# A helical minibinder against bacterial glutaredoxin

The target, a bacterial glutaredoxin: MSARVLMYCTGSCPYCHAADRLLALKGVTDIERVRVDLEPARRAEMRQKSGRSSVPQIWIGDRHIGGSDDLHDLEDSGQLDPLLAKAP

The starting binder, 81 residues long: SREERLLRKLEIYEELFRWLMDENPKNAKIAERVHRMMGYSPMEALTPEETVAVMEKLFSDPEVLASPRFREKLEEAKKRL

The two are predicted to dock like this:
């Protein structure tokens, strides 16, 4: 069962693409992508929820992961798979 | 309308951007450089106009255009605009 993932992103961000590719490699199919370049009001939403103004910002289930580097750090430490399994 | 054309261009360019990022890992570094050259952070939440401008600069970069496969994809994308 695929984890529920939320990602705030833009269309030209290479780090957003890198995060998206890692999640795809993990078989994640339930990704809600919020395009803050297309929906300016959602930038304020991202800042309120994450405390940050940069993209990407990623949640797995209810847990704020951070950005692309944070996601890749979890993968490098073997922690990403267990998180994805827990967050339907 | 002008907004409709902008959003159409953005949609088509995003497909091309994803193709470019998948083609060669070096292209992500080129994209980062292009953002910085234009005065942006690669992690900055750009407007649609700024995003299109960055993509057009990226797609005209000599290292990107050195790829015949990319040139072919770019021509295909231009026909859809």
């Amino acid at each position: 069962m695929s984890a529920r993932v939320l990602m705030y992103c833009t269309g030209s961000c290479p780090y957003c693409h890198a995060a998206d590719r890692l999640l795809a490699l993990k078989g994640v199919t339930d990704i809600e992508r919020v395009r803050v370049d297309l929906e300016p009001a959602r930038r304020a939403e991202m800042r309120q929820k994450s405390g940050r103004s940069s993209v990407p910002q990623i949640w797995i289930g209810d847990r704020h992961i951070g950005g692309s580097d944070d996601l890749h750090d979890l993968e490098d430490s073997g922690q990403l798979d267990p998180l994805l399994a827990k967050a339907p | 309308s002008r907004e409709e054309r902008l959003l159409r261009k953005l949609e088509i360019y995003e497909e091309l951007f994803r193709w470019l990022m998948d083609e060669n890992p070096k292209n992500a570094k080129i994209a980062e450089r292009v953002h910085r050259m234009m005065g942006y952070s690669p992690m900055e939440a750009l407007t649609p106009e700024e995003t299109v401008a960055v993509m057009e600069k990226l797609f005209s970069d000599p290292e990107v255009l050195a790829s015949p496969r990319f040139r072919e994809k770019l021509e295909e994308a231009k026909k859809r605009l």

The site centred on the target's loop from Thr10 to Cys13 and the following helix, which carries Pro14, Tyr15, His17, Ala18 and Arg21. It extended to the target's Arg35 to Leu38 stretch, Arg43, and the loop from Ser53 to Val55. The binder met this surface with three helices and the loop between helices 2 and 3.

Every structure and every verdict on binding here came from computation, and none was measured. Each trial was built on and compared with the best design so far, called the parent sequence.

## Around the target's Ser12 to His17

Trial 1 made the substitution H35S in helix 2, where the histidine lay against the target's Ser12. Predicted affinity was lower, and the binder could not be placed reliably. Serine may have been too short to stand in for the ring.

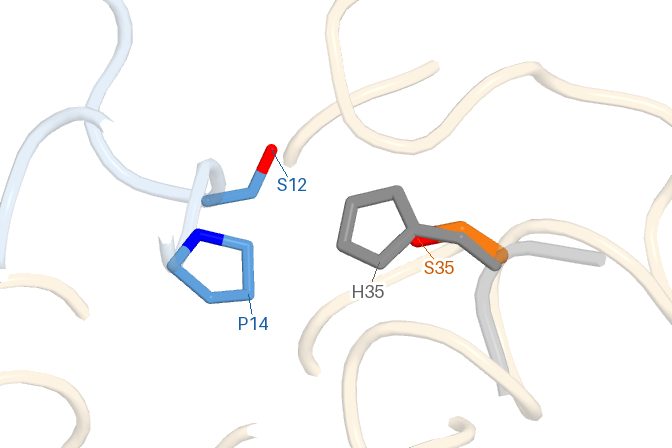
H35S beside the target's Ser12 and Pro14, with the old side chain in gray, the new one in orange and target residues in blue. These views use one predicted model apiece and draw its polar contacts as dashes; the description keeps to bonds found in a majority of the models.

In trial 2, M21S replaced a helix 1 methionine that rested on the target's His17. The variant came out behind in the prediction. Its binding mode was uncertain, but a small polar residue would plausibly leave the histidine ring uncovered.

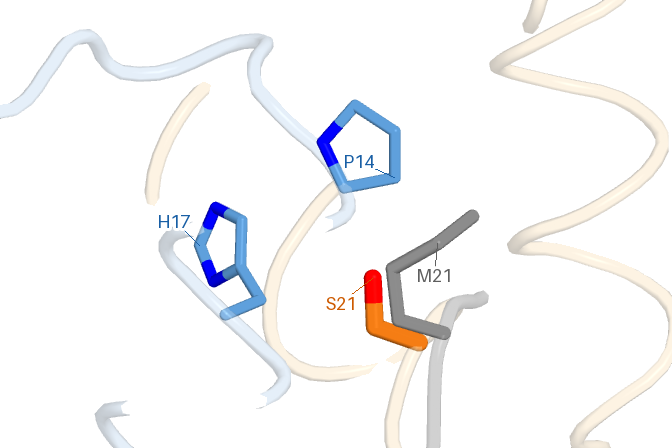
M21S with the target's Pro14 and His17.

The binder's loop residue Pro42 touched the target's Pro14 and Tyr15, and trial 3 changed it with P42I. This was predicted to be strongly deleterious. No dependable arrangement emerged, perhaps because proline's restricted backbone had helped shape the loop.

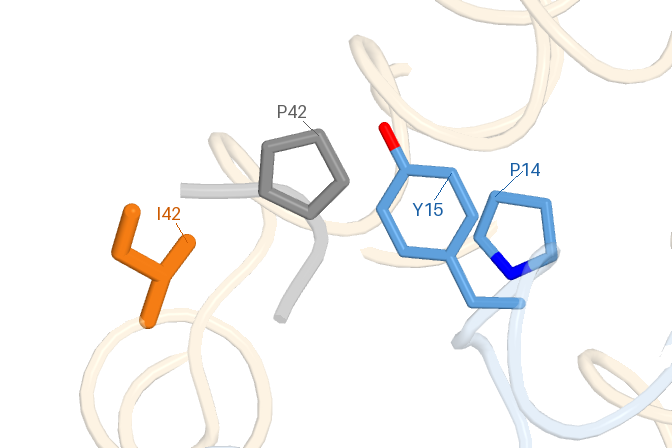
P42I, laid onto the earlier design's pose, with the target's Pro14 and Tyr15.

Trial 4 paired A31L and E32R in helix 2, where the alanine met the target's Pro14 and the glutamate its Tyr15. The pair was predicted to bind far more weakly. The model offered no trustworthy geometry, and the effects of added bulk and reversed charge could not be separated.

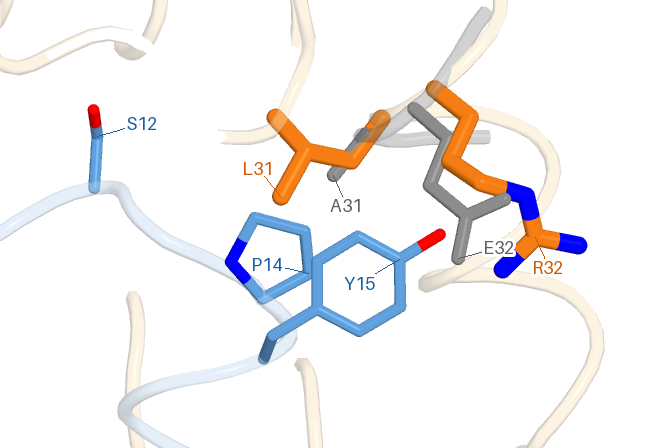
A31L and E32R with the target's Ser12, Pro14 and Tyr15.

## The binder's loop and the target's Val55

Trial 5 combined M43G and S60E. The binder's Met43 leaned on the target's Tyr15 and shared a main-chain hydrogen bond with its Val55, while Ser60, in helix 3, had no consistent contact. The variant came out far ahead in the prediction and became the parent sequence.

The binder's Gly43 kept the hydrogen bond, and Glu60 found no lasting partner. Its His35 and Pro42 lost contact with the target's Ser12 and Pro14, respectively, so the contacts did not explain the gain. Glycine may have let the loop settle with less strain, though neither substitution was tested alone.

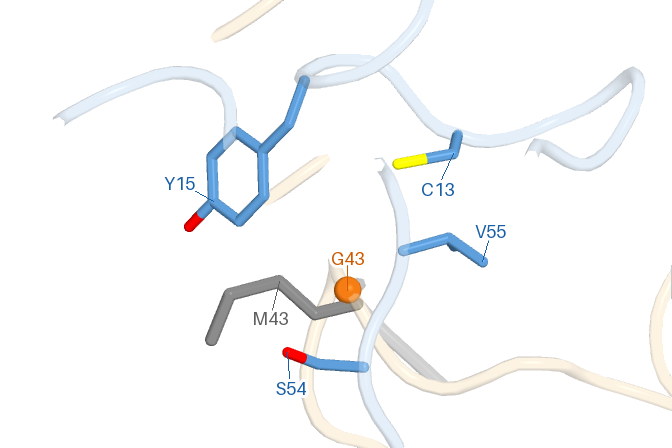
M43G with the target's Cys13, Tyr15, Ser54 and Val55.

Trial 6 introduced G43K, where the glycine engaged the target's Val55 through backbone alone. Predicted affinity was lower. Lysine kept that bond and reached the target's Tyr15 and Ser54, and the binder's Glu32 gained a hydrogen bond to the same tyrosine. Backbone freedom may therefore have mattered more here than extra contacts.

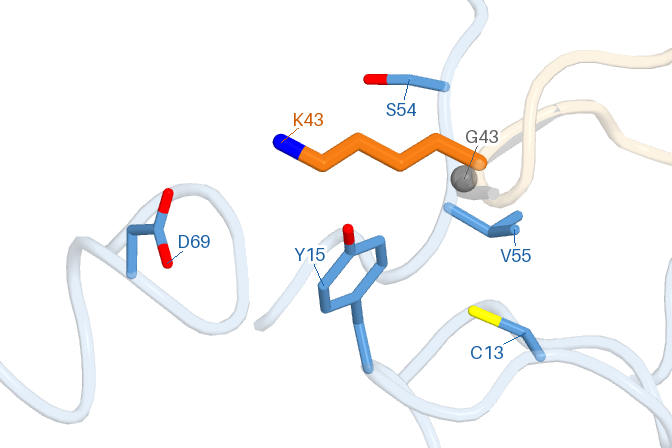
G43K with the target's Tyr15, Ser54, Val55 and Asp69.

## Across the helices and the loop

Trial 7 brought together L10Y in helix 1 and A28I in helix 2, whose original residues only grazed the target's Leu38 and Pro14, respectively. The pair was predicted to destabilize the complex greatly. The tyrosine hydrogen-bonded to the target's Asp37, and the isoleucine met its Pro14 and Ala18. The binder's Phe17 and Arg18 also gained contacts, but its Asp22 lost a hydrogen bond to the target's His17 and a salt bridge to the target's Arg21. Helix 1 may have shifted, through either substitution.

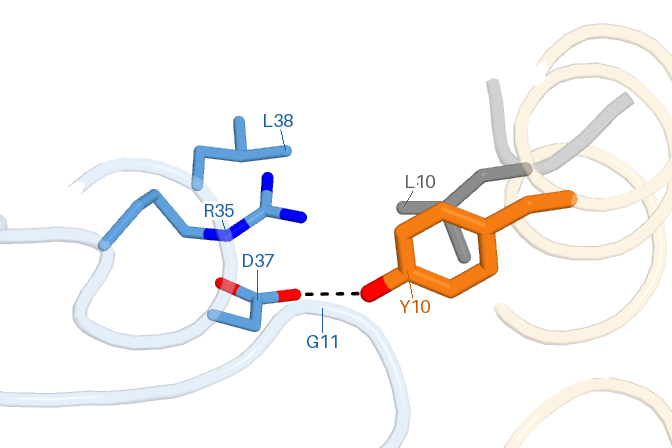
L10Y with the target's Gly11, Arg35, Asp37 and Leu38.

In trial 8, V34F enlarged a helix 2 residue that had no persistent contact with the target. The variant fell far behind in the prediction. Phenylalanine made no such contact either, so the cause may have been crowding within the binder's own fold.

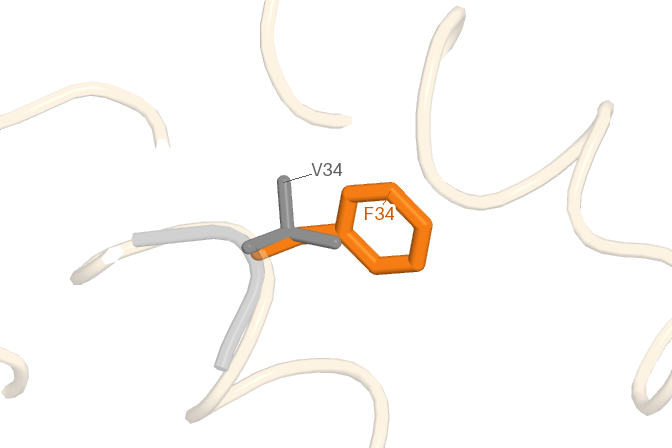
V34F, with no target residue close enough to be drawn.

The binder's Phe17 lay across the target's Ser12, Cys13 and Pro14, and trial 9 tested F17W. It was predicted to bind more weakly. Tryptophan retained only the serine contact, suggesting that the larger ring fitted this surface poorly.

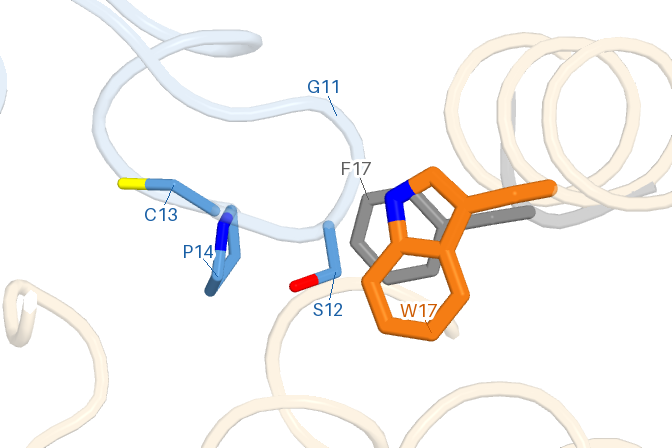
F17W with the target's Gly11, Ser12, Cys13 and Pro14.

Trial 10, R36L, replaced a helix 2 arginine that hydrogen-bonded to the target's Tyr15. The substitution was predicted to be roughly neutral and was not kept. Leucine made no regular contact, so the bond was probably worth little, as is common where water competes.

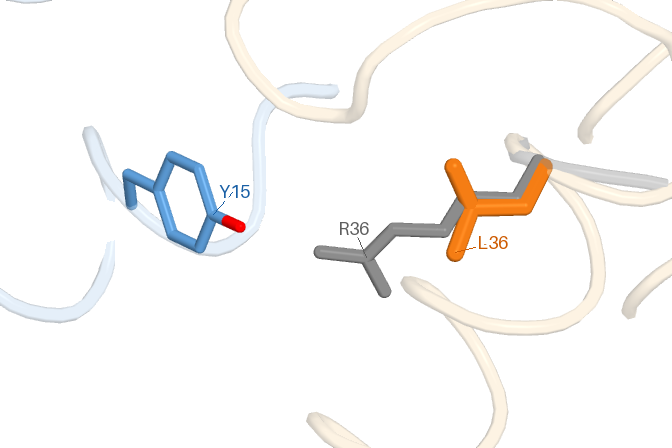
R36L with the target's Tyr15.

With A31G, trial 11 removed a methyl group that sat against the target's Pro14. This was predicted to be deleterious. Glycine scarcely reached the proline, although the binder's His35 now touched it. Both the lost packing and glycine's low helix propensity could have contributed.

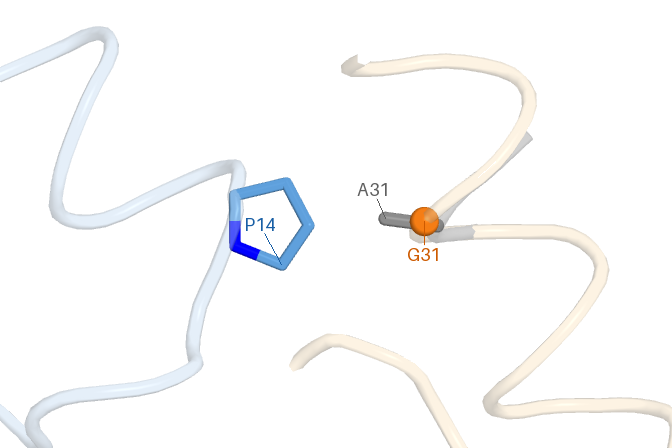
A31G with the target's Pro14.

Trial 12 joined M21I to A45E. The methionine covered the target's His17, while the loop alanine touched the target's Arg43 and hydrogen-bonded to it through the backbone. Predicted affinity was much lower, and the binder's placement became unreliable. A branched residue in the helix or a larger, charged one in the loop might have been responsible.

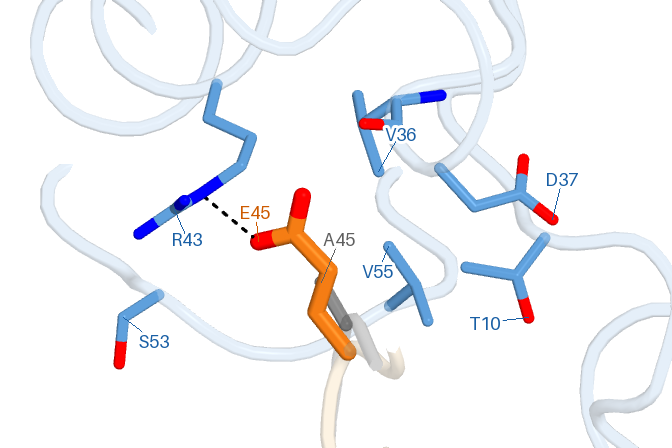
A45E with the target's Val36, Asp37, Arg43, Ser53 and Val55.

Trial 13 made F17M and E32F, replacing the ring over the target's Ser12 to Pro14 and the glutamate against its Tyr15. The variant was predicted to bind far more weakly. The new phenylalanine touched the target's Pro14 and Tyr15, and the binder's Leu10 and His35 gained contacts, but methionine reached only the target's Ser12 and the binder's Glu14 left the target's Gly11. The resemblance to F17W pointed to position 17 without isolating it.

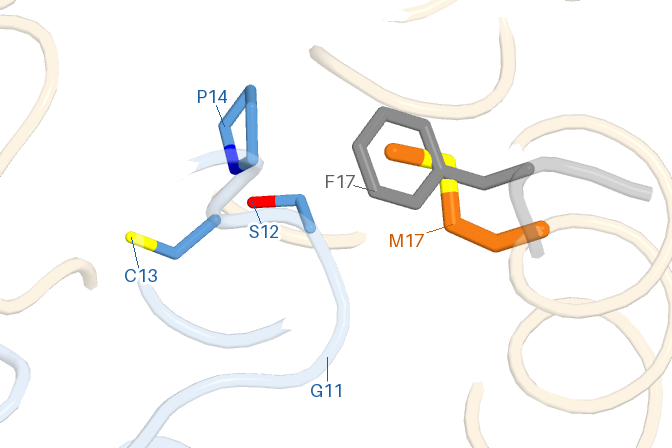
F17M with the target's Gly11, Ser12, Cys13 and Pro14.

In trial 14, A28M lengthened the helix 2 alanine that just brushed the target's Pro14. It was predicted to stabilize the complex and was carried into the parent sequence. Methionine spanned the target's Pro14, Tyr15 and Ala18, while the binder's His35 and Ala45 gained contact with the target's Pro14 and Val55, respectively. A flexible nonpolar chain probably suited this hydrophobic patch. Isoleucine had reached part of it in trial 7, but L10Y had obscured its effect.

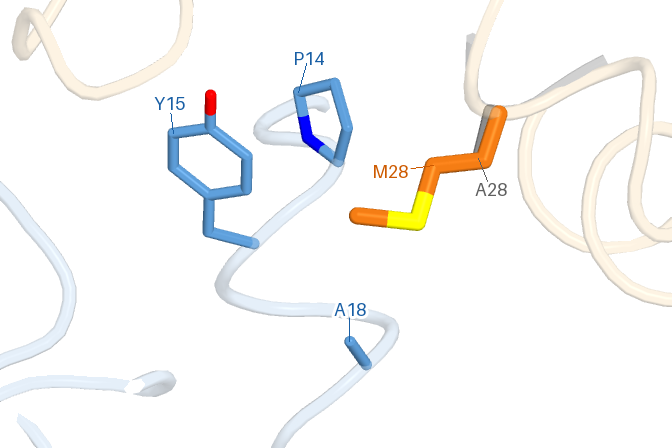
A28M with the target's Pro14, Tyr15 and Ala18.

## Around the target's Gly11, Ser12, Arg35 and Asp37

Trial 15 combined L10K and F17N. The leucine skimmed the target's Arg35, Asp37 and Leu38, and the phenylalanine still covered its Ser12 to Pro14. The pair came out far behind in the prediction, with no well-defined complex. Loss of the ring was a plausible cause, though the lysine could have contributed.

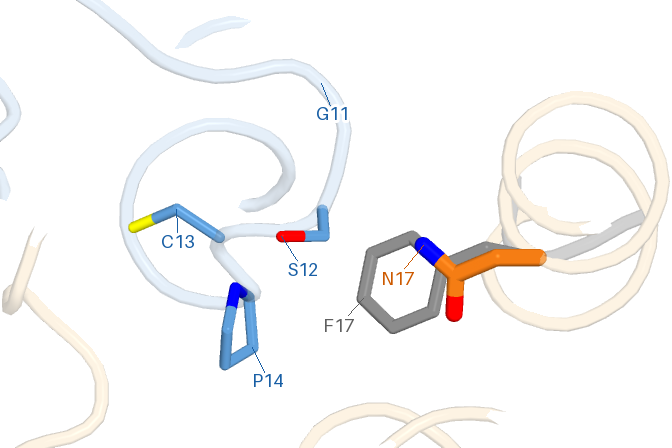
F17N with the target's Gly11, Ser12, Cys13 and Pro14.

Trial 16 tested E14Y with T51N. The binder's Glu14 touched the target's Gly11 and formed a salt bridge with the target's Arg35, close to the like charge of Asp37. Thr51, in the binder's helix 3, hydrogen-bonded to the target's Ser12. Predicted affinity was far lower. Tyrosine kept only the glycine contact, asparagine bonded to the target's Ser12 and Asp37, and the binder's His35 and Ala45 lost their trial 14 gains. Losing the salt bridge may have outweighed any relief from repulsion.

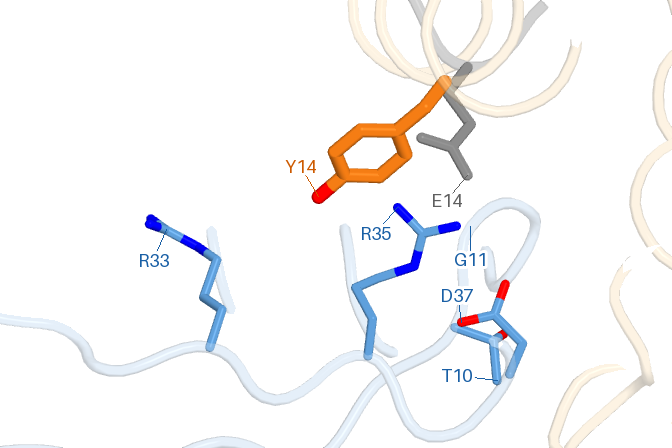
E14Y with the target's Gly11, Arg33, Arg35 and Asp37.

In trial 17, E14S replaced the same salt-bridging glutamate, and M28Q the methionine on the target's Pro14, Tyr15 and Ala18. Together they were predicted to destabilize the complex. Serine still touched the target's Gly11 and hydrogen-bonded to its Arg35, glutamine hardly met the proline, and the binder's Thr51 lost its hydrogen bond. Either the missing charge or the reduced nonpolar cover could have accounted for the result.

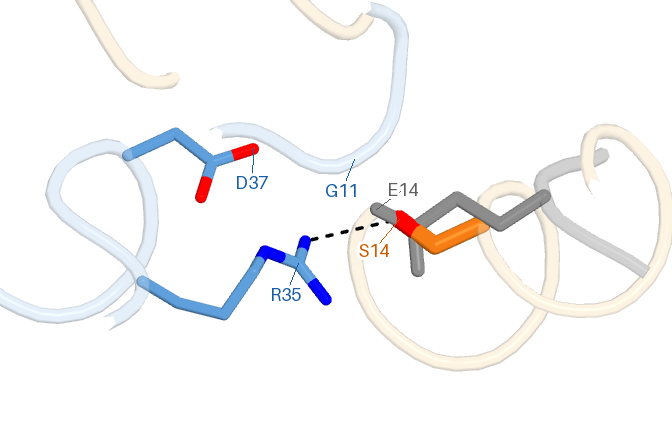
E14S with the target's Gly11, Arg35 and Asp37.

Trial 18 made T51Q, at the threonine bonded to the target's Ser12. The variant was predicted to bind more tightly and was kept. Glutamine lay against that serine and hydrogen-bonded to the backbone of the target's Gly11 and Ser12, as well as to the Ser12 and Asp37 side chains. Its long reach, and an amide able both to donate and to accept hydrogen bonds, probably suited this polar cluster. The shorter asparagine had been tried only alongside E14Y, so its own effect remained unknown.

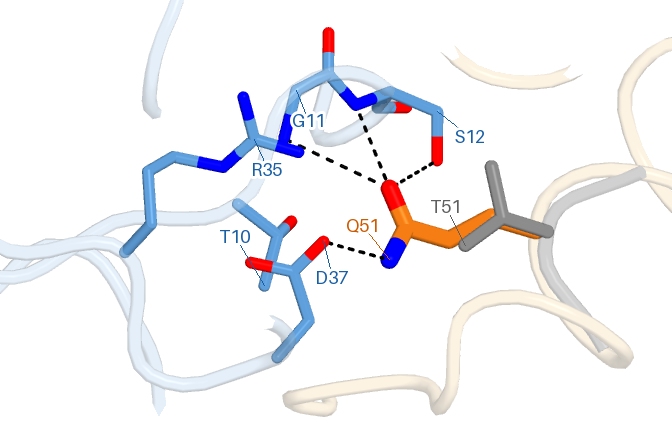
T51Q with the target's Gly11, Ser12, Arg35 and Asp37.

## The interface as a whole

The best design carried A28M, M43G, T51Q and S60E. It came out far ahead of the start in the prediction, with a confidently modelled interface.

Its sequence: SREERLLRKLEIYEELFRWLMDENPKNMKIAERVHRMMGYSPGEALTPEEQVAVMEKLFEDPEVLASPRFREKLEEAKKRL

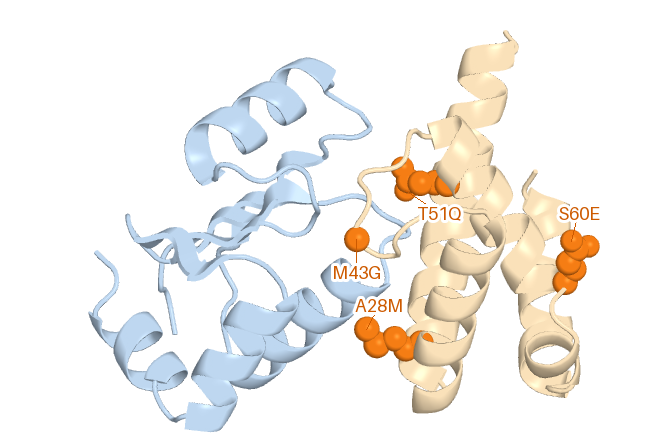
The final complex, with the target in pale blue, the binder in pale orange and side chains that differ from the start as orange spheres.

The predictions favored closely fitted nonpolar cover from the target's Ser12 to Ala18. In the binder, that meant phenylalanine at 17, methionines at 21 and 28, and alanine at 31, supported by histidine at 35. In the binder's loop they favored proline at 42 and glycine at 43, with the backbone at 43 and 45 bonding to the target's Val55 and Arg43, respectively. On the polar flank, the preferred design had glutamate at 14 facing the target's Arg35, and glutamine at 51 linking the target's Gly11, Ser12 and Asp37.

The predictions argued against shrinking binder positions 21, 31 or 35, replacing Phe17 or Pro42, and putting lysine at 43 or a bulky ring at 34. Several variants gained contacts and still fell behind, so a new contact looked most promising when the central aromatic packing, the salt bridge to the target's Arg35 and the loop's flexibility were all preserved.